# Designing an antibody Fv against a DUF5615 family PIN-like protein

The target is a DUF5615 family PIN-like protein from Halobacteria.

Target sequence: MARVQFLADEHIPGPFLTAVDSLGYEVLRVKDEFSEGTADRRLLEFGRETGRVVLTCDTRFTIVDNDIVTDHGGVIYADQAFLQTNPEDAANGIDRIATTMPADEIIENEFYLSDWV

Starting Fv (heavy chain H: and light chain L:, each numbered sequentially): VH: EVHLVESGGGLVQPGRSLRLSCAASGFTFDGYRSHWVRQAPGKGLEWVSDINDETGDTGYADSVKGRFTVSRDNAKNSLYLQMNSLRGEDTAIYYCAKTLFVRDGGLIRKSEVWGQGTTVTVSS VL: DIQMTQSPILLSASVGDRVTITCRASQSVGKDLNWYQQRTNGSPRLLIYAARKLASGVPSRFSGSGSGTDFTLTINSLQPDDEADYYCQQSDRSYPWTFGAGTRLEIK

All structures here are computed, so every effect on binding is a prediction rather than a measurement.

## Step 1: H:D57H

Against the starting design, the H:D57H variant ties on predicted affinity. H:Asp57, in CDR-H2, lies against Asn66 in a target loop and forms a hydrogen bond with it. Histidine makes no lasting contact, while H:Glu54 settles more closely against the target's Arg60. The Asp57 contact therefore seems dispensable, or at least easily offset. The starting design remains the current lead.

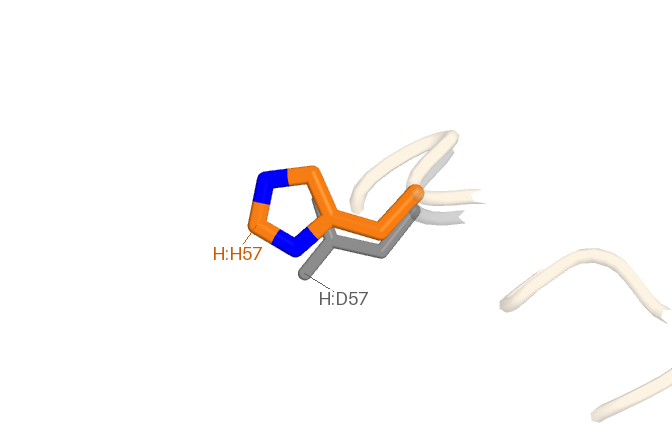
H:D57H, with the old binder laid onto the new pose, the old side chain gray and the new one orange; target residues, blue in the close-ups, are too distant to be drawn here. Each close-up shows one of several predicted models, with close polar atoms joined by dashes; a bond that most other predictions lack is treated as absent in the text.

## Step 2: H:R103Y + L:K53R + L:R93Y

With H:R103Y + L:K53R + L:R93Y, modeled binding drops sharply. In the current lead, H:Arg103 of CDR-H3 rests on the target's Tyr112, hydrogen-bonds to Ser114 and forms a salt bridge with Asp115. L:Lys53 of CDR-L2 engages the target's Glu108 backbone and pairs with Glu110, while L:Arg93 of CDR-L3 sits near a like charge, the target's Arg41.

The variant cannot be placed reliably on the target. Tyrosine cannot reproduce the Asp115 salt bridge, a plausible cost, but the three effects cannot be separated. None of the replacements is kept.

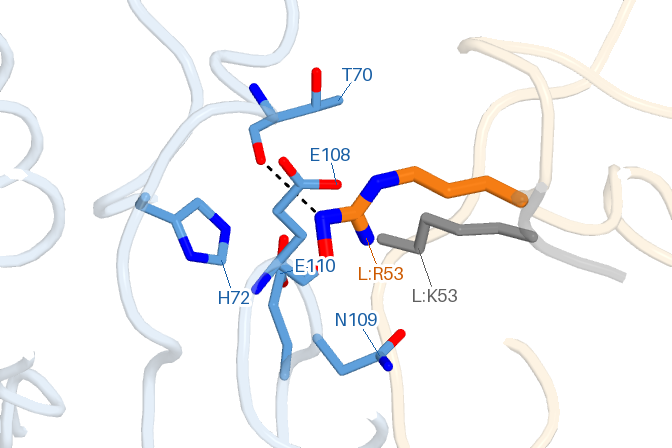
L:K53R with target residues Thr70, His72, Glu108, Asn109 and Glu110.

## Step 3: H:L107N + L:R52H + L:R93E

The combination H:L107N + L:R52H + L:R93E is predicted to be strongly affinity-reducing. H:Leu107 of CDR-H3 covers Asn109 and Phe111 on a target strand. L:Arg52 of CDR-L2 hydrogen-bonds to the target's Ile107 backbone and forms a salt bridge with Glu108.

No convincing complex emerges for the variant. Asparagine offers less nonpolar surface than leucine, and histidine is shorter than arginine and usually uncharged. Glutamate at L:93 could in principle complement the target's Arg41, but any such benefit is hidden in this combination, which is discarded.

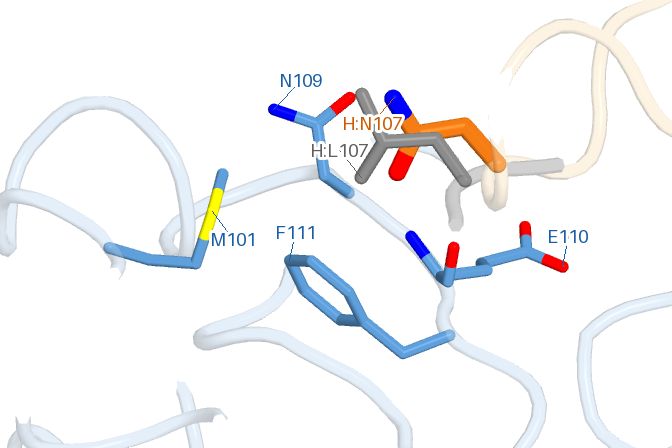
H:L107N with target residues Met101, Asn109, Glu110 and Phe111.

## Step 4: H:G106N

Benchmarked against the current lead, H:G106N ranks far lower for predicted binding. H:Gly106, in CDR-H3, makes a backbone hydrogen bond to Trp116 in a target helix. With asparagine, the binding mode becomes uncertain. Glycine permits close approaches and backbone angles that are difficult for other residues, and either property could matter here. Glycine stays.

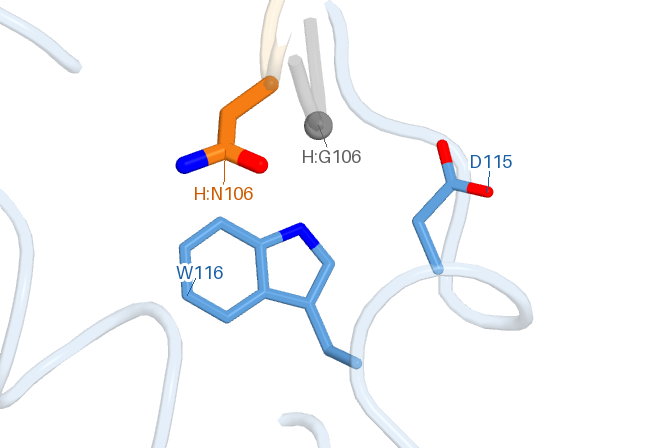
H:G106N with target residues Asp115 and Trp116.

## Step 5: H:G106R

For H:G106R, the computed direction of binding is steeply downward. Arginine might seem a good partner for the nearby Asp115 or the Trp116 ring of the target, yet no dependable pose replaces the one that glycine supports. Two chemically different side chains give the same result, which points toward a geometric constraint. The current lead is unchanged.

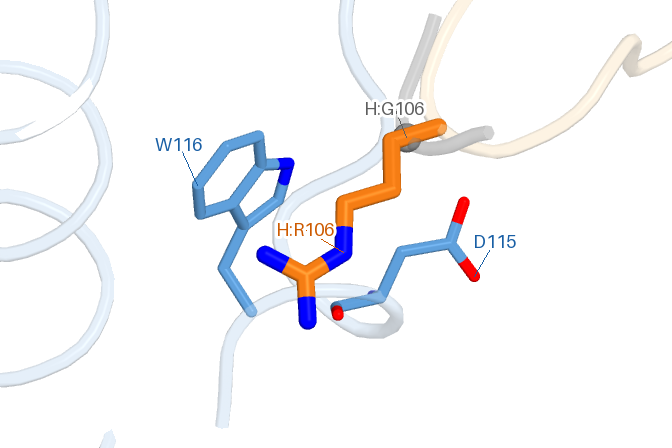
H:G106R with target residues Asp115 and Trp116.

## Step 6: H:R103K + H:G106V

The modeled interaction of the H:R103K + H:G106V variant loses much of its strength against the current lead. Its placement is too uncertain to assign contacts. Lysine keeps the charge at H:103 but lacks the broad guanidinium group with which arginine can engage the target's Ser114 and Asp115 together. Valine, branched next to the backbone, is a restrictive substitute for glycine. Since replacing H:Gly106 alone is already so costly, this step says little about lysine. Both replacements are dropped.

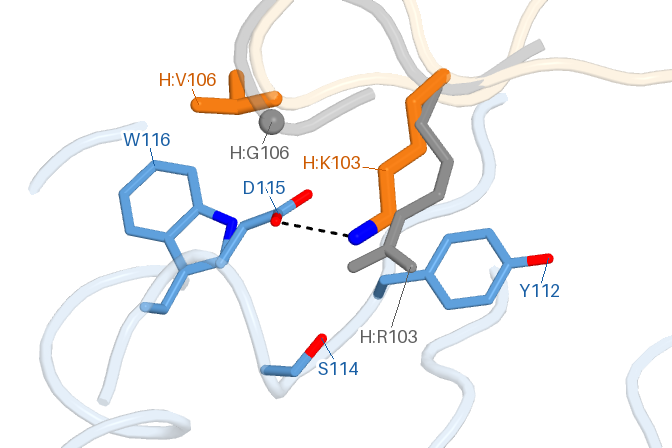
H:R103K + H:G106V with target residues Tyr112, Ser114, Asp115 and Trp116.

## Step 7: H:T55Q

Against the current lead, H:T55Q loses on predicted affinity. H:Thr55 of CDR-H2 only grazes the target's Asn66, yet the glutamine variant has no well-defined pose. So marginal a contact does not explain the loss. Threonine may help shape the CDR-H2 turn, and it is retained.

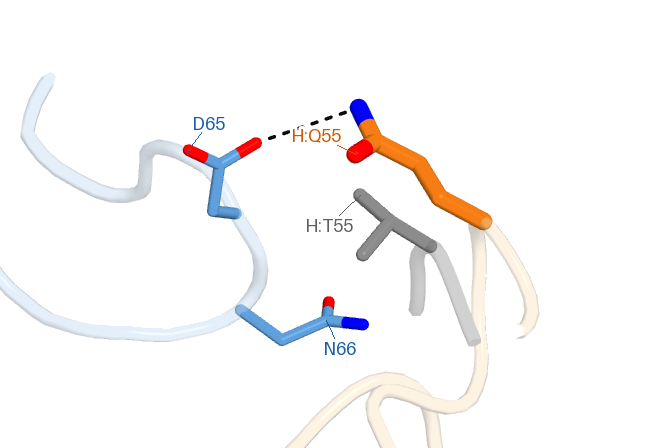
H:T55Q with target residues Asp65 and Asn66.

## Step 8: H:Y32F + L:W97Y

With H:Y32F + L:W97Y, binding rises in the model. Phenylalanine at H:32, in CDR-H1, preserves the tyrosine's contact with the target's Ile63 while shedding a hydroxyl group, which may suit this nonpolar neighbor. Neither tryptophan nor tyrosine at L:97, in CDR-L3, contacts the target consistently. Elsewhere, H:Asn52 gains packing against the target's Asn66.

The improvement could come from either replacement or from both. The pair is carried forward as the current lead.

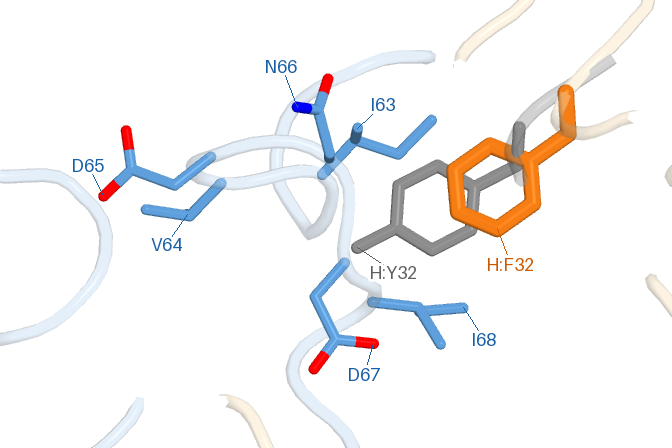
H:Y32F with the target segment from Ile63 to Ile68.

## Step 9: H:L100G + L:D32S + L:D92N

The set H:L100G + L:D32S + L:D92N is classed as affinity-enhancing in the prediction. L:Asp32 of CDR-L1 places a negative charge near the target's Asp67. Serine removes that pairing without making a stable contact of its own. Positions H:100 in CDR-H3 and L:92 in CDR-L3 have no persistent target contact before or after, and a salt bridge appears between H:Asp30 and the target's Arg60.

Relief of repulsion is an attractive explanation, since two binder aspartates disappear opposite a largely acidic surface. A change in CDR-H3 flexibility may also contribute. All three replacements enter the current lead, with the credit unassigned.

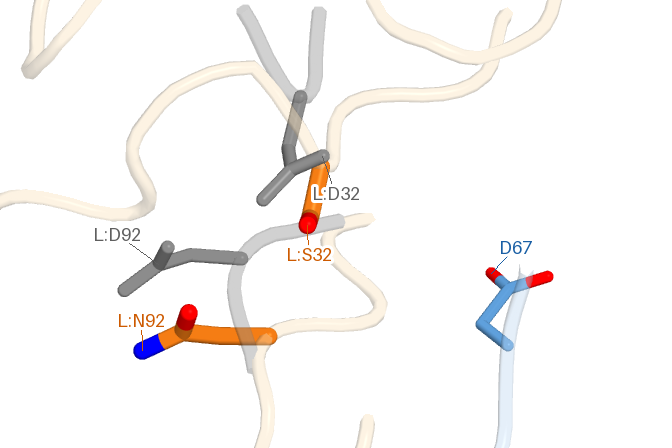
L:D32S + L:D92N with target residue Asp67.

## Step 10: H:G106N

Benchmarked against the updated lead, H:G106N again ranks far lower for computed binding. The glycine still makes its backbone hydrogen bond to the target's Trp116, and asparagine again leaves the complex poorly defined. Gains elsewhere have evidently not relaxed this requirement, so glycine remains.

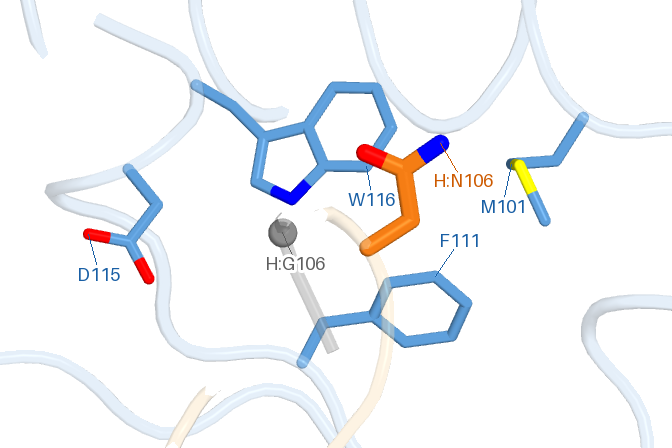
H:G106N laid onto the earlier design's pose, with target residues Met101, Phe111, Asp115 and Trp116.

## Step 11: H:F32M + H:N52I

For H:F32M + H:N52I, predicted binding shows no clear movement. H:Phe32 touches the target's Ile63 and Ile68, whereas methionine holds neither contact. In CDR-H2, H:Asn52 only brushes the target's Asn66 in the current lead, and isoleucine fits more closely against it. L:Arg52 also gains packing with the target's Glu108. The gains may cancel the loss, so neither replacement is shown to be neutral alone. The pair is not adopted.

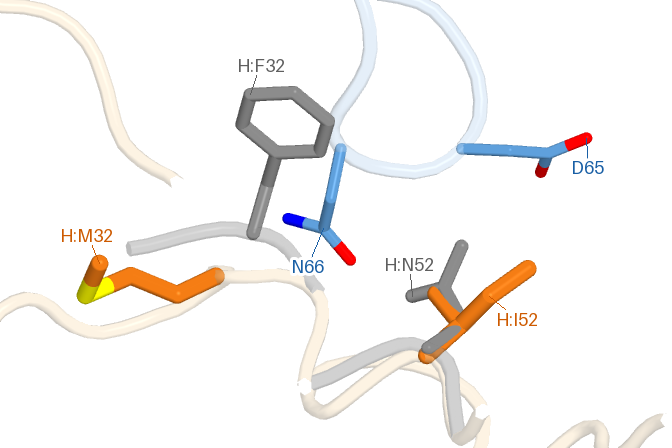
H:F32M + H:N52I, with the old binder laid onto the new pose and target residues Asp65 and Asn66.

## Step 12: H:R33Q

The modeled interaction of the H:R33Q variant keeps about the strength of the current lead. H:Arg33 of CDR-H1 forms a salt bridge with the target's Asp67, while glutamine only just reaches Asn66. However, L:Ser32 now hydrogen-bonds to Asp67, which may compensate: a carboxylate can be satisfied by neutral donors as well as by positive charges. With no gain, arginine is retained.

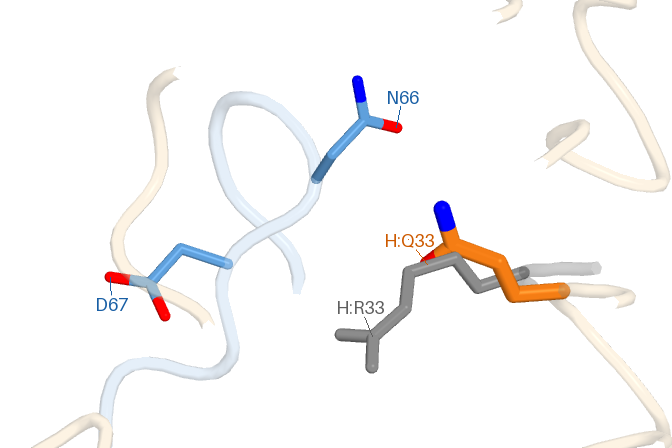
H:R33Q with target residues Asn66 and Asp67.

## Step 13: L:S91A

Against the current lead, L:S91A ties on predicted affinity. Alanine removes the CDR-L3 hydroxyl that hydrogen-bonds to the target's Asp67. The salt bridge from H:Asp30 to the target's Arg60 also disappears, as does the contact of H:Ile108 with its Phe111. These losses do not account for a tie, though they suggest that the interface has some redundancy. Serine stays.

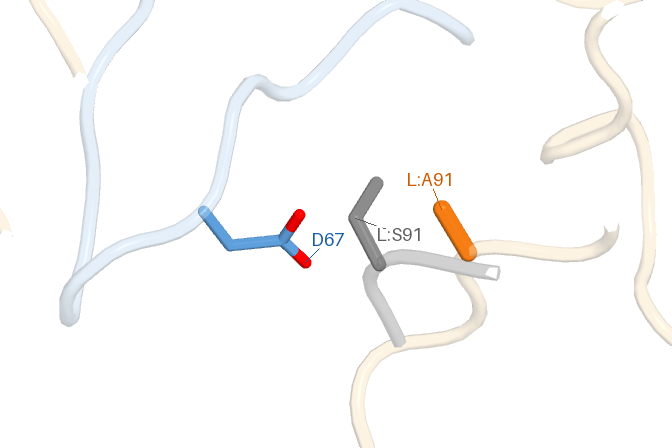
L:S91A with target residue Asp67.

## Step 14: H:R33Y + H:G106Q

With H:R33Y + H:G106Q, modeled binding falls steeply. Tyrosine at H:33 trades the salt bridge with the target's Asp67 for contact with Asn66. Glutamine at H:106 leans on the target's Trp116, but the backbone hydrogen bond is gone. Elsewhere, H:Phe32 meets the target's Arg60, H:Arg103 presses against Asp115, and L:Lys31 pairs with Asp71.

New contacts thus do not guarantee a better design. Given the earlier results at H:106, loss of glycine is the likelier cause, although tyrosine is not tested alone. Neither replacement is kept.

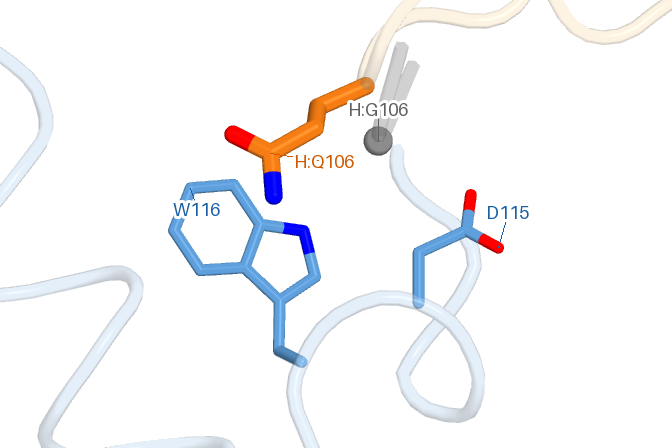
H:G106Q with target residues Asp115 and Trp116.

## Step 15: H:E54D

H:E54D is predicted to be affinity-enhancing. Both glutamate and aspartate at this CDR-H2 position form a salt bridge with the target's Arg60, but aspartate is one methylene shorter. H:Phe32 now also contacts Arg60, and L:Lys31 gains a salt bridge with the target's Asp71.

Those two contacts also appear in Step 14, so they cannot by themselves ensure a gain. The shorter acid may hold Arg60 in a better position, or give up less flexibility on binding. This variant becomes the current lead.

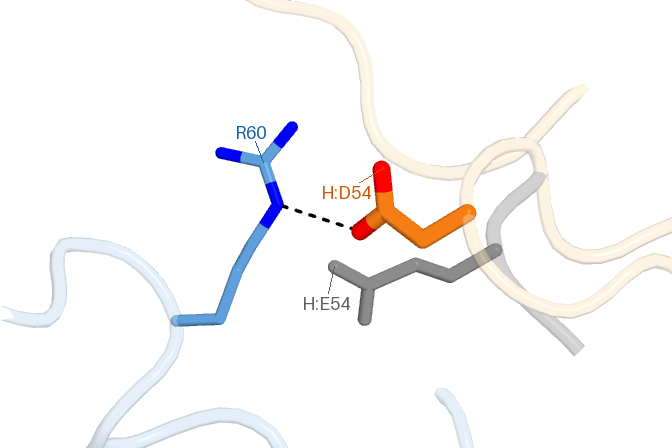
H:E54D with target residue Arg60.

## The resulting design

The best design carries H:Y32F + H:E54D + H:L100G + L:D32S + L:D92N + L:W97Y. Its predicted binding is far better than that of the starting Fv, and its interface is modeled with confidence.

Final sequence: VH: EVHLVESGGGLVQPGRSLRLSCAASGFTFDGFRSHWVRQAPGKGLEWVSDINDDTGDTGYADSVKGRFTVSRDNAKNSLYLQMNSLRGEDTAIYYCAKTGFVRDGGLIRKSEVWGQGTTVTVSS VL: DIQMTQSPILLSASVGDRVTITCRASQSVGKSLNWYQQRTNGSPRLLIYAARKLASGVPSRFSGSGSGTDFTLTINSLQPDDEADYYCQQSNRSYPYTFGAGTRLEIK

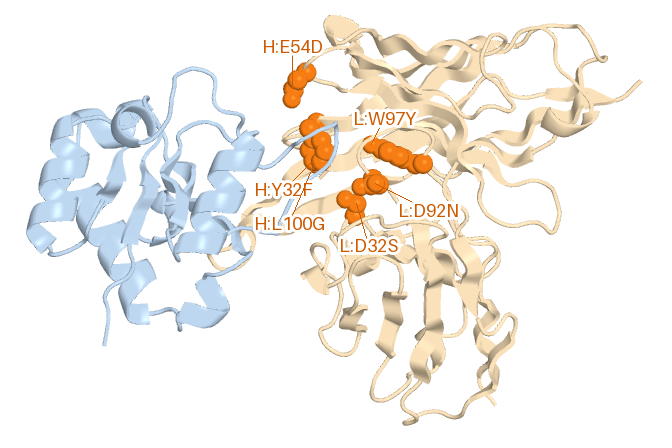
The whole final complex, with the target pale blue, the binder pale orange and the side chains that differ from the start as orange spheres.

## What the target wants from a binder

The predictions favor a CDR-H3 that fits closely along the target's Asn109 to Trp116 segment. Glycine at H:106 is the clearest requirement, since every variant lacking it fares far worse. Beside it, nonpolar H:Leu107 and H:Ile108 cover the target strand, with H:Ile108 also bonding to the Glu110 backbone, and H:Arg103 reaches Tyr112, Ser114 and Asp115. Keeping these is prudent, although H:103 and H:107 are replaced only in combinations and H:108 is untested.

At the target's Arg60, the models prefer aspartate to glutamate at H:54, supported by H:Asp30. The target's Ile63 and Ile68 suit nonpolar rings, supplied by H:Phe32 and H:Phe101. Its acidic residues are met by positive charges: L:Lys31, L:Arg52 and L:Lys53 serve Asp71, Glu108 and Glu110, while H:Arg33 and H:Lys110 serve Asp67. Individual polar contacts to Asn66 and Asp67 appear more negotiable.

The predictions argue against any side chain at H:106, against glutamine at H:55 and, more tentatively, against a binder acid facing the target's Asp67.